Designing a minibinder against a CesT family chaperone

How does a small protein grip a surface that mixes nonpolar side chains with charges of both signs? That is the problem posed by this site on a Tir chaperone protein (CesT) family protein from Succinivibrio. An alanine-rich helix lies beside a strand and loops, with glutamates, lysines and arginines close by, and any polar group that a binder covers needs a partner to replace the water it loses.

The target sequence: MEIHNPKEAFDFILKITGWSPEIGEHGEYLVELDSGVLSFFSPDAVCIIIRQKLNSLPEAEPDISNMCRDIAKLNAGLAKLARCRIVLDGEDVVLEQVLSPIEINESHIDEVFEDFLNDFDYIKGRLENSVSVSPFSAMQYFI

The starting minibinder, 63 residues long: MEMSREEARRFLQVLGDRQEIQQENYDEMSEEEKQRTVDFIREMAERPDTIDPDEVSEKYFGN

Computed backbone of the complex, before any changes:
Amino acid sequence: MEIHNPKEAFDFILKITGWSPEIGEHGEYLVELDSGVLSFFSPDAVCIIIRQKLNSLPEAEPDISNMCRDIAKLNAGLAKLARCRIVLDGEDVVLEQVLSPIEINESHIDEVFEDFLNDFDYIKGRLENSVSVSPFSAMQYFI
Amino acid sequence: MEMSREEARRFLQVLGDRQEIQQENYDEMSEEEKQRTVDFIREMAERPDTIDPDEVSEKYFGN
Repeated sequence: MEIHNPKEAFDFILKITGWSPEIGEHGEYLVELDSGVLSFFSPDAVCIIIRQKLNSLPEAEPDISNMCRDIAKLNAGLAKLARCRIVLDGEDVVLEQVLSPIEINESHIDEVFEDFLNDFDYIKGRLENSVSVSPFSAMQYFI
Repeated sequence: MEMSREEARRFLQVLGDRQEIQQENYDEMSEEEKQRTVDFIREMAERPDTIDPDEVSEKYFGN
């Protein structure tokens, strides 16, 4: 099956997965998974955006600093291999992947979605393991 | 050191902008250009609460 545009890609992935999406306030497909809500949409009928929330930006400044450090480390690991990245959307830390028209035409869309979900699980696990360090102890005693 | 929410937003914006450029141009970039992006991100990760993201970006990518 040839896929030439975002609509055909979405029709294909919904057919093979059997997902029953809800439609979000801005027209995005929303699918409830065990790992959270998967979002996908096309903002311009040309590109595809895939997103899933990892966490909220924390309230306390030491936790913000730790999360930014962890995000940067994870993004360094993703930079050579992945088309996905960790970004901030308002107060939400999300994993996002953007597919260009070339990638839509050349890629196996089912593999792209599968890889995104695998990346999400890996990154979520890494962020959860990283969040609990006290900044006062670390700053004063580890120089 | 601690980051304000505004400092965190700027940090993540600068980081994300460079990753977006690499994602959009991945197949056309040399290995050296790809490695430069990786090295930039690693430096950003070392001390996010004391670093100026714009200075780091200029160091690795210039103008």

Every structure and every effect on binding here comes from computation, with nothing measured at the bench. Each variant makes substitutions in the working design, the best binder so far, and is compared with it.

1. S to R at position 4, L to E at position 15 and Y to Q at position 26 rank far worse. Binder S4 and Y26 only graze the target, whereas L15, in the first helix, rests on target A72 and N75. Burying a charge there is a plausible cause, but the variant has no reliable pose to check.

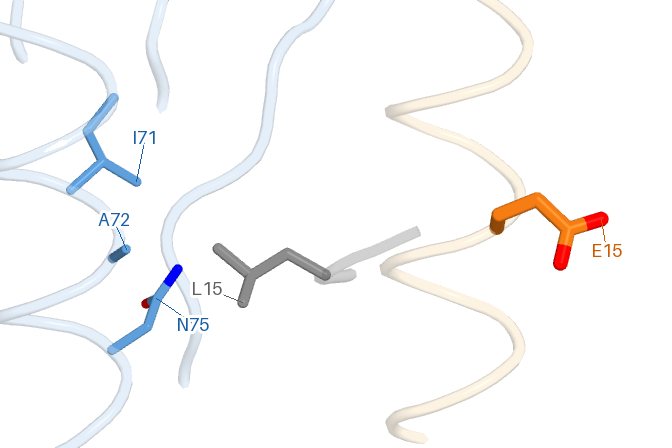
L to E at position 15, overlaid on the earlier pose, with the old side chain gray, the new one orange and target I71, A72 and N75 blue. Dashes in these pictures mark polar contacts in a single prediction; some don't hold up in repeat predictions, and the text doesn't count them.

2. Combining E to I at position 2, R to L at position 5 and A to E at position 45 underperforms in silico. Leucine cannot reproduce binder R5's salt bridges to target E59 and E91, and glutamate may crowd the spot where binder A45 meets target A72 and K73. Either could matter, though the new contacts are uncertain.

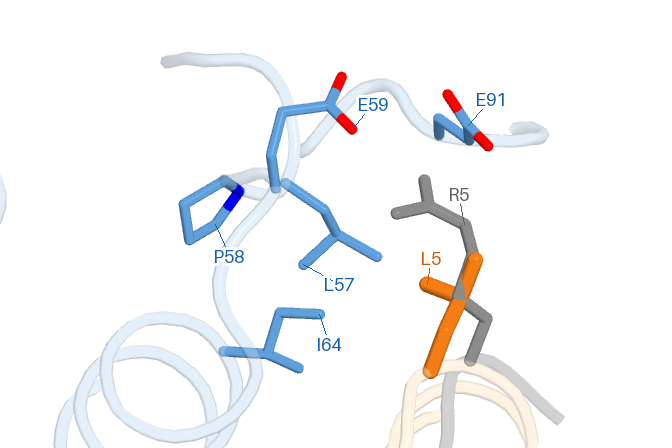
R to L at position 5, with target L57, P58, E59 and E91.

3. P to V at position 48 ranks about the same. Valine keeps this loop's contact with target R69 and adds C68, to no evident benefit, so proline stays.

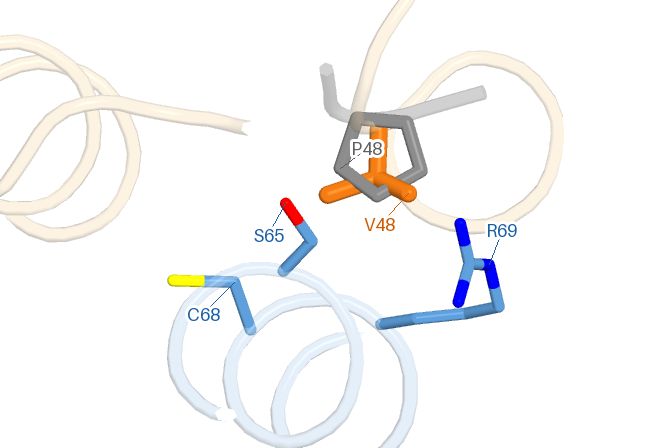
P to V at position 48, with target S65, C68 and R69.

4. L to V at position 12 leaves the ranking essentially unchanged. From the first helix, leucine reaches target C68, I71 and L88, while the shorter valine meets V87 and L88. This nonpolar patch seems to accept either, and leucine is retained.

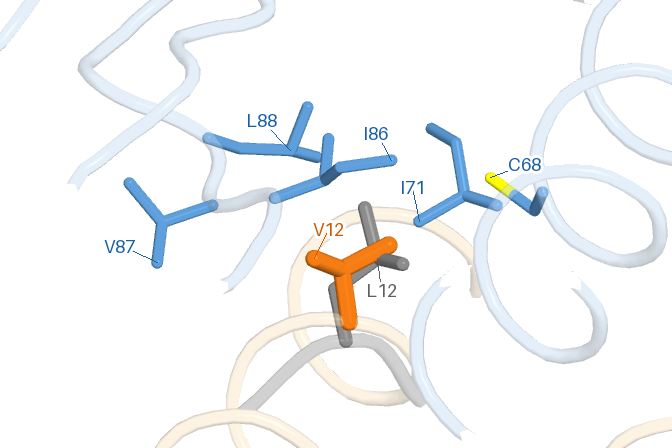
L to V at position 12, with target C68, I71, V87 and L88.

5. A to L at position 45 ranks worse. The alanine, in the second helix, fits against target A72 and K73, and with leucine the binder cannot be placed confidently. Space is probably limited, which would also fit the result with glutamate in variant 2.

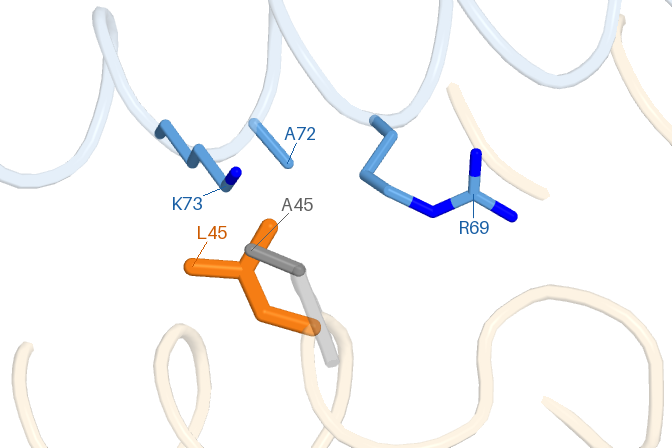
A to L at position 45, with target R69, A72 and K73.

6. E to P at position 2 outperforms the working design in silico and is carried forward. Both residues lie against target E61 and P62, but glutamate brings its negative charge close to that of E61. Proline likely helps by removing the repulsion while preserving the packing, and it may also stiffen the N-terminal loop.

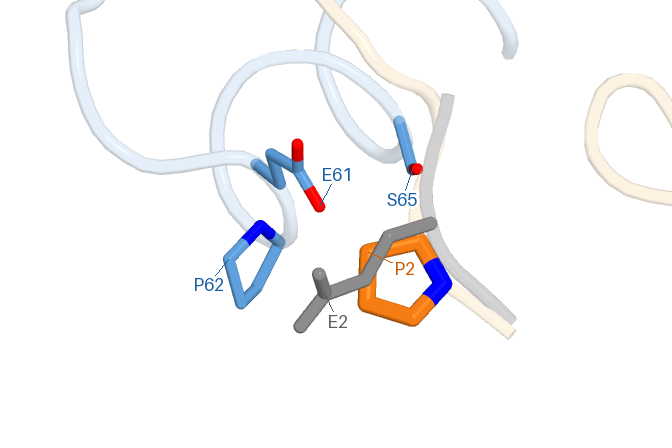
E to P at position 2, with target E61, P62 and S65.

7. With P to A at position 2, Y to A at position 26 and M to H at position 44, the design ranks far worse. No dependable pose emerges. The substitutions remove the proline ring beside target E61 and P62 and the tyrosine that now hydrogen-bonds to target K80's backbone, while binder M44 only brushes target A72. Their effects cannot be separated.

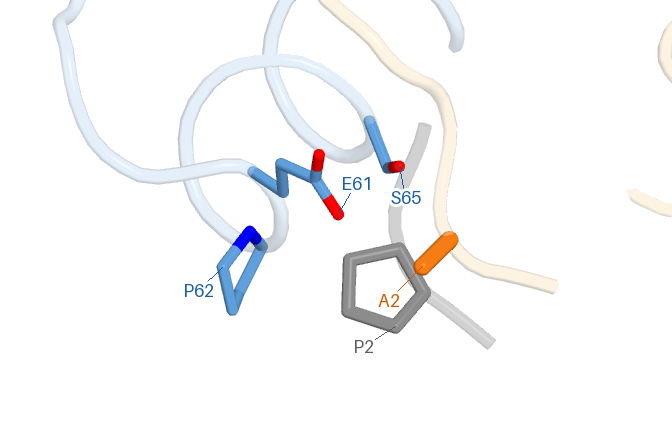
P to A at position 2, with target E61, P62 and S65.

8. M to L at position 3, Q to M at position 19 and E to R at position 20 rank far better, and all enter the working design. Binder L3 keeps the backbone hydrogen bond to target S65 and the contact with C68. In the first helix, M19 trades a hydrogen bond to target N75 for broader packing across N75, L78, A79 and R85. Binder R20 still touches target R85 but gives up the salt bridge. Added nonpolar contact may outweigh that loss, although no substitution is tested alone.

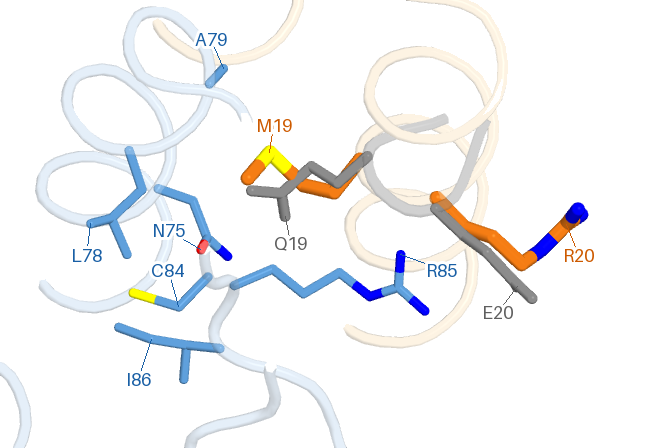
Q to M at position 19 and E to R at position 20, with target N75, L78, A79 and R85.

9. P to V at position 48, now in the updated working design, ranks about level. Either side chain leans on target R69, and proline again stays.

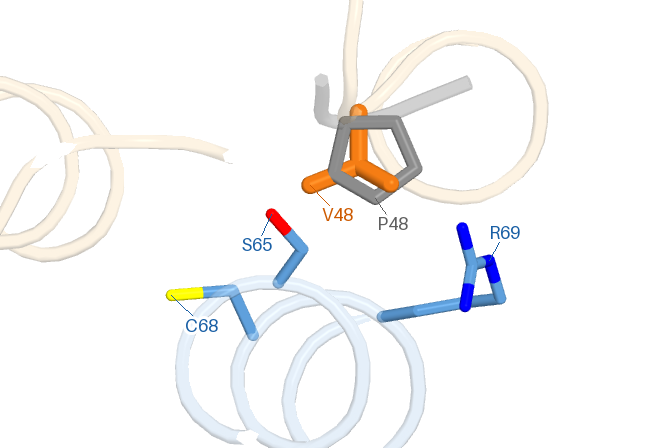
P to V at position 48, beside target S65, C68 and R69.

10. Together, L to Y at position 3, R to H at position 9 and F to L at position 11 underperform by a wide margin in silico. Binder Y3 preserves contact with target S65 and C68. In the first helix, H9 offers hydrogen bonds to target G90 and E91 but loses the E91 salt bridge. Binder F11 covers target C68 and A72, whereas L11 scarcely reaches C68. The lost charge pair and lost aromatic packing are both reasonable suspects.

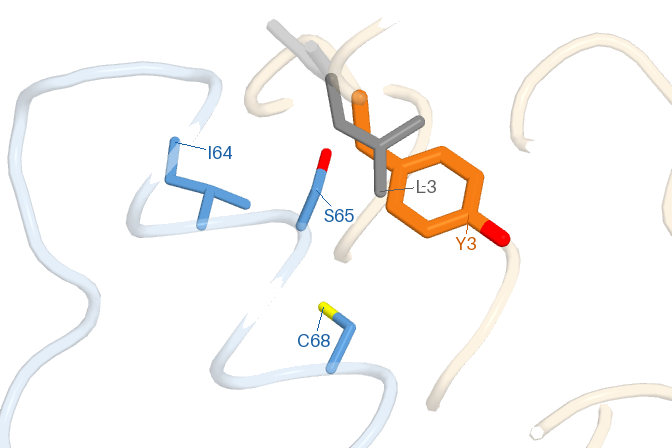
L to Y at position 3, with target I64, S65 and C68.

11. Q to N at position 23 ranks better and is adopted. Shortening this first-helix amide by one carbon exchanges a hydrogen bond to target R85 for packing against A82. Target R85 gains a hydrogen bond to the backbone of binder G16, so the benefit may come from letting that arginine settle differently.

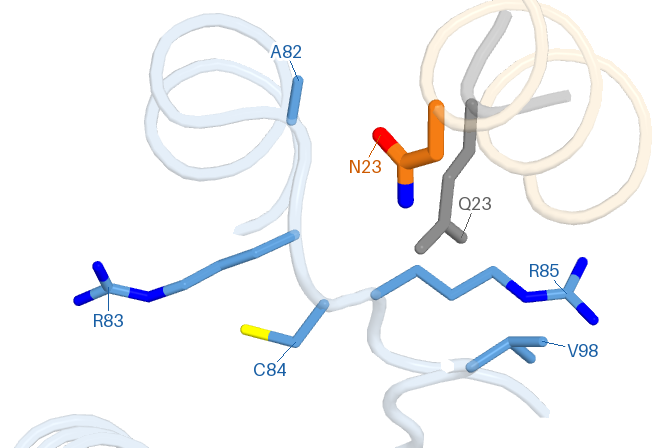
Q to N at position 23, with target A82, R83, C84 and R85.

12. L to V at position 15, I to L at position 41 and P to V at position 48 make little difference to the ranking and are not kept. Binder positions 15, 41 and 45 lose touch with target A72, while V48 stays on target R69. New contacts from binder Q22 to target A79, and from binder Y26 and Q35 to target K80, may compensate.

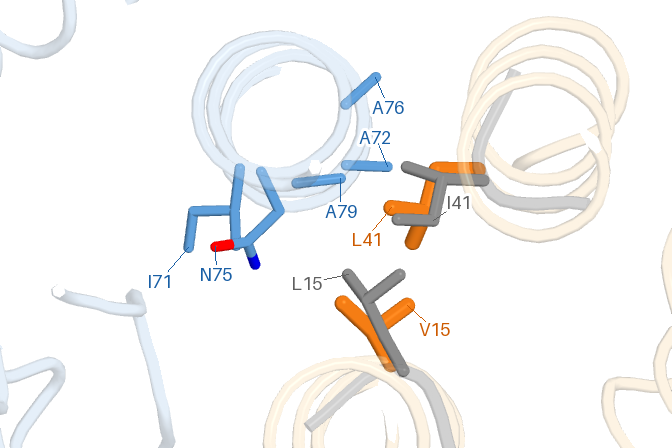
L to V at position 15 and I to L at position 41, with target A72, N75 and A76.

13. I to V at position 51 ranks about the same. Neither residue at this loop position makes lasting contact with the target, and isoleucine remains.

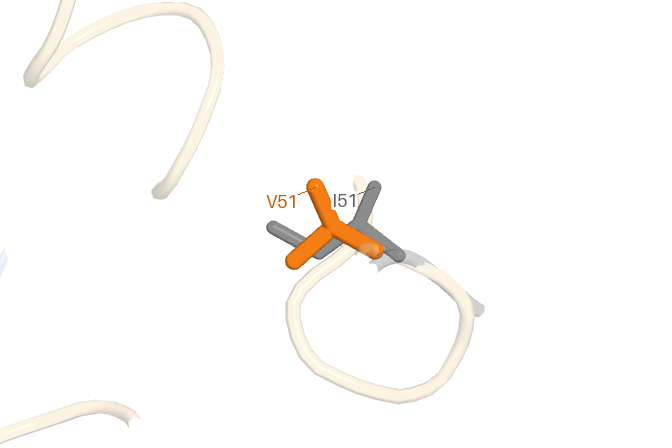
I to V at position 51, with no target residue near enough to draw.

14. For R to L at position 42, the ranking hardly moves. Leucine removes a second-helix positive charge near target K80 and settles against A76. That sounds favorable, so the contacts do not explain the neutral result. Arginine stays.

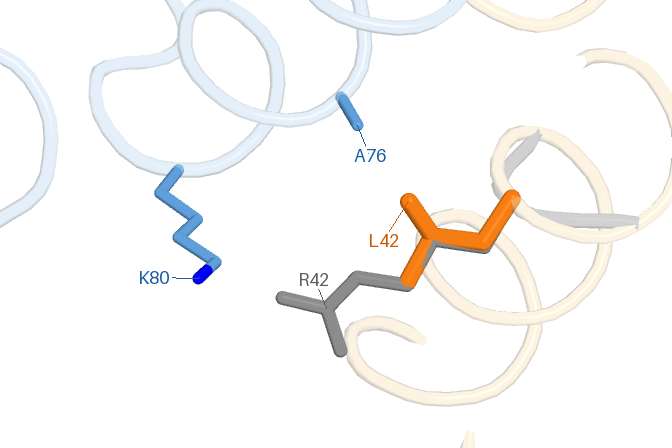
R to L at position 42, with target A76 and K80.

15. R to K at position 20 ranks on a par with the working design, which keeps arginine. Both side chains rest on target R85. Lysine avoids the close approach of like charges, suggesting that this repulsion costs little.

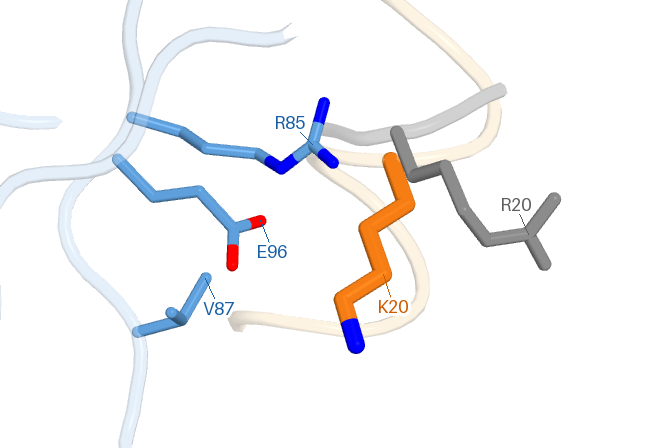
R to K at position 20, with target R85, V87 and E96.

16. D to P at position 49 ranks far worse and is dropped. Both residues only skim target S65 and R69, but the neighboring binder P48 loses its packing against R69. Consecutive prolines may force this loop into a less suitable shape.

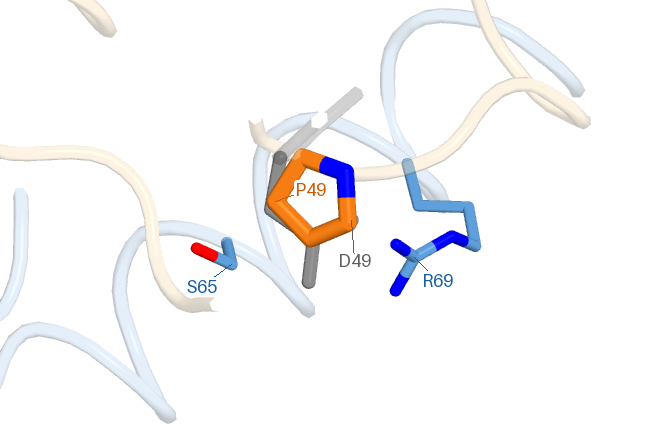
D to P at position 49, with target S65 and R69.

The best design overall is variant 11, which ranks far better than the start and has a confidently predicted interface. It carries E to P at position 2, M to L at position 3, Q to M at position 19, E to R at position 20 and Q to N at position 23.

Its sequence: MPLSREEARRFLQVLGDRMRIQNENYDEMSEEEKQRTVDFIREMAERPDTIDPDEVSEKYFGN

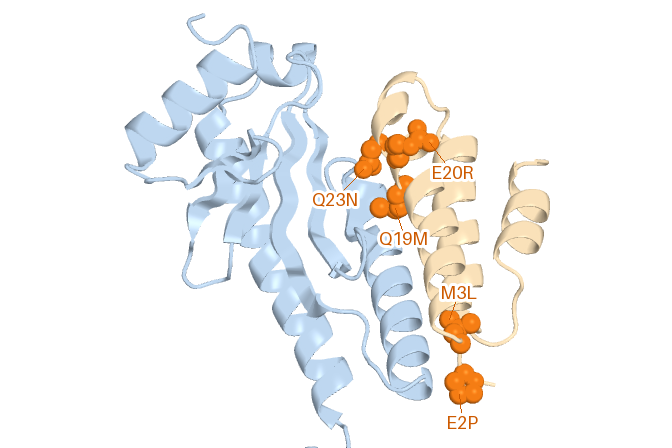
The final complex, with the target pale blue, the binder pale orange and side chains that differ from the start as orange spheres.

So what does this target want? The predictions favor a nonpolar binder face, with F11, L12 and L15 covering target C68, I71, A72 and L88, and binder M19 extending to target L78 and A79. On the binder's second helix, I41 and a small residue at position 45 complete that face. Similar nonpolar side chains are tolerated at binder positions 12 and 48, and in combination at 15 and 41.

Around that core, the favored binder has an uncharged proline at position 2 beside target E61, arginines at positions 5 and 9 paired with target E91, a short amide at position 23, and a tyrosine at position 26 reaching target K80's backbone. The predictions argue most directly against bulk at binder position 45 and proline at position 49. Less certainly, because the substitutions come in groups, they also discourage a charge at position 15 and the loss of binder R5, R9, F11 or Y26.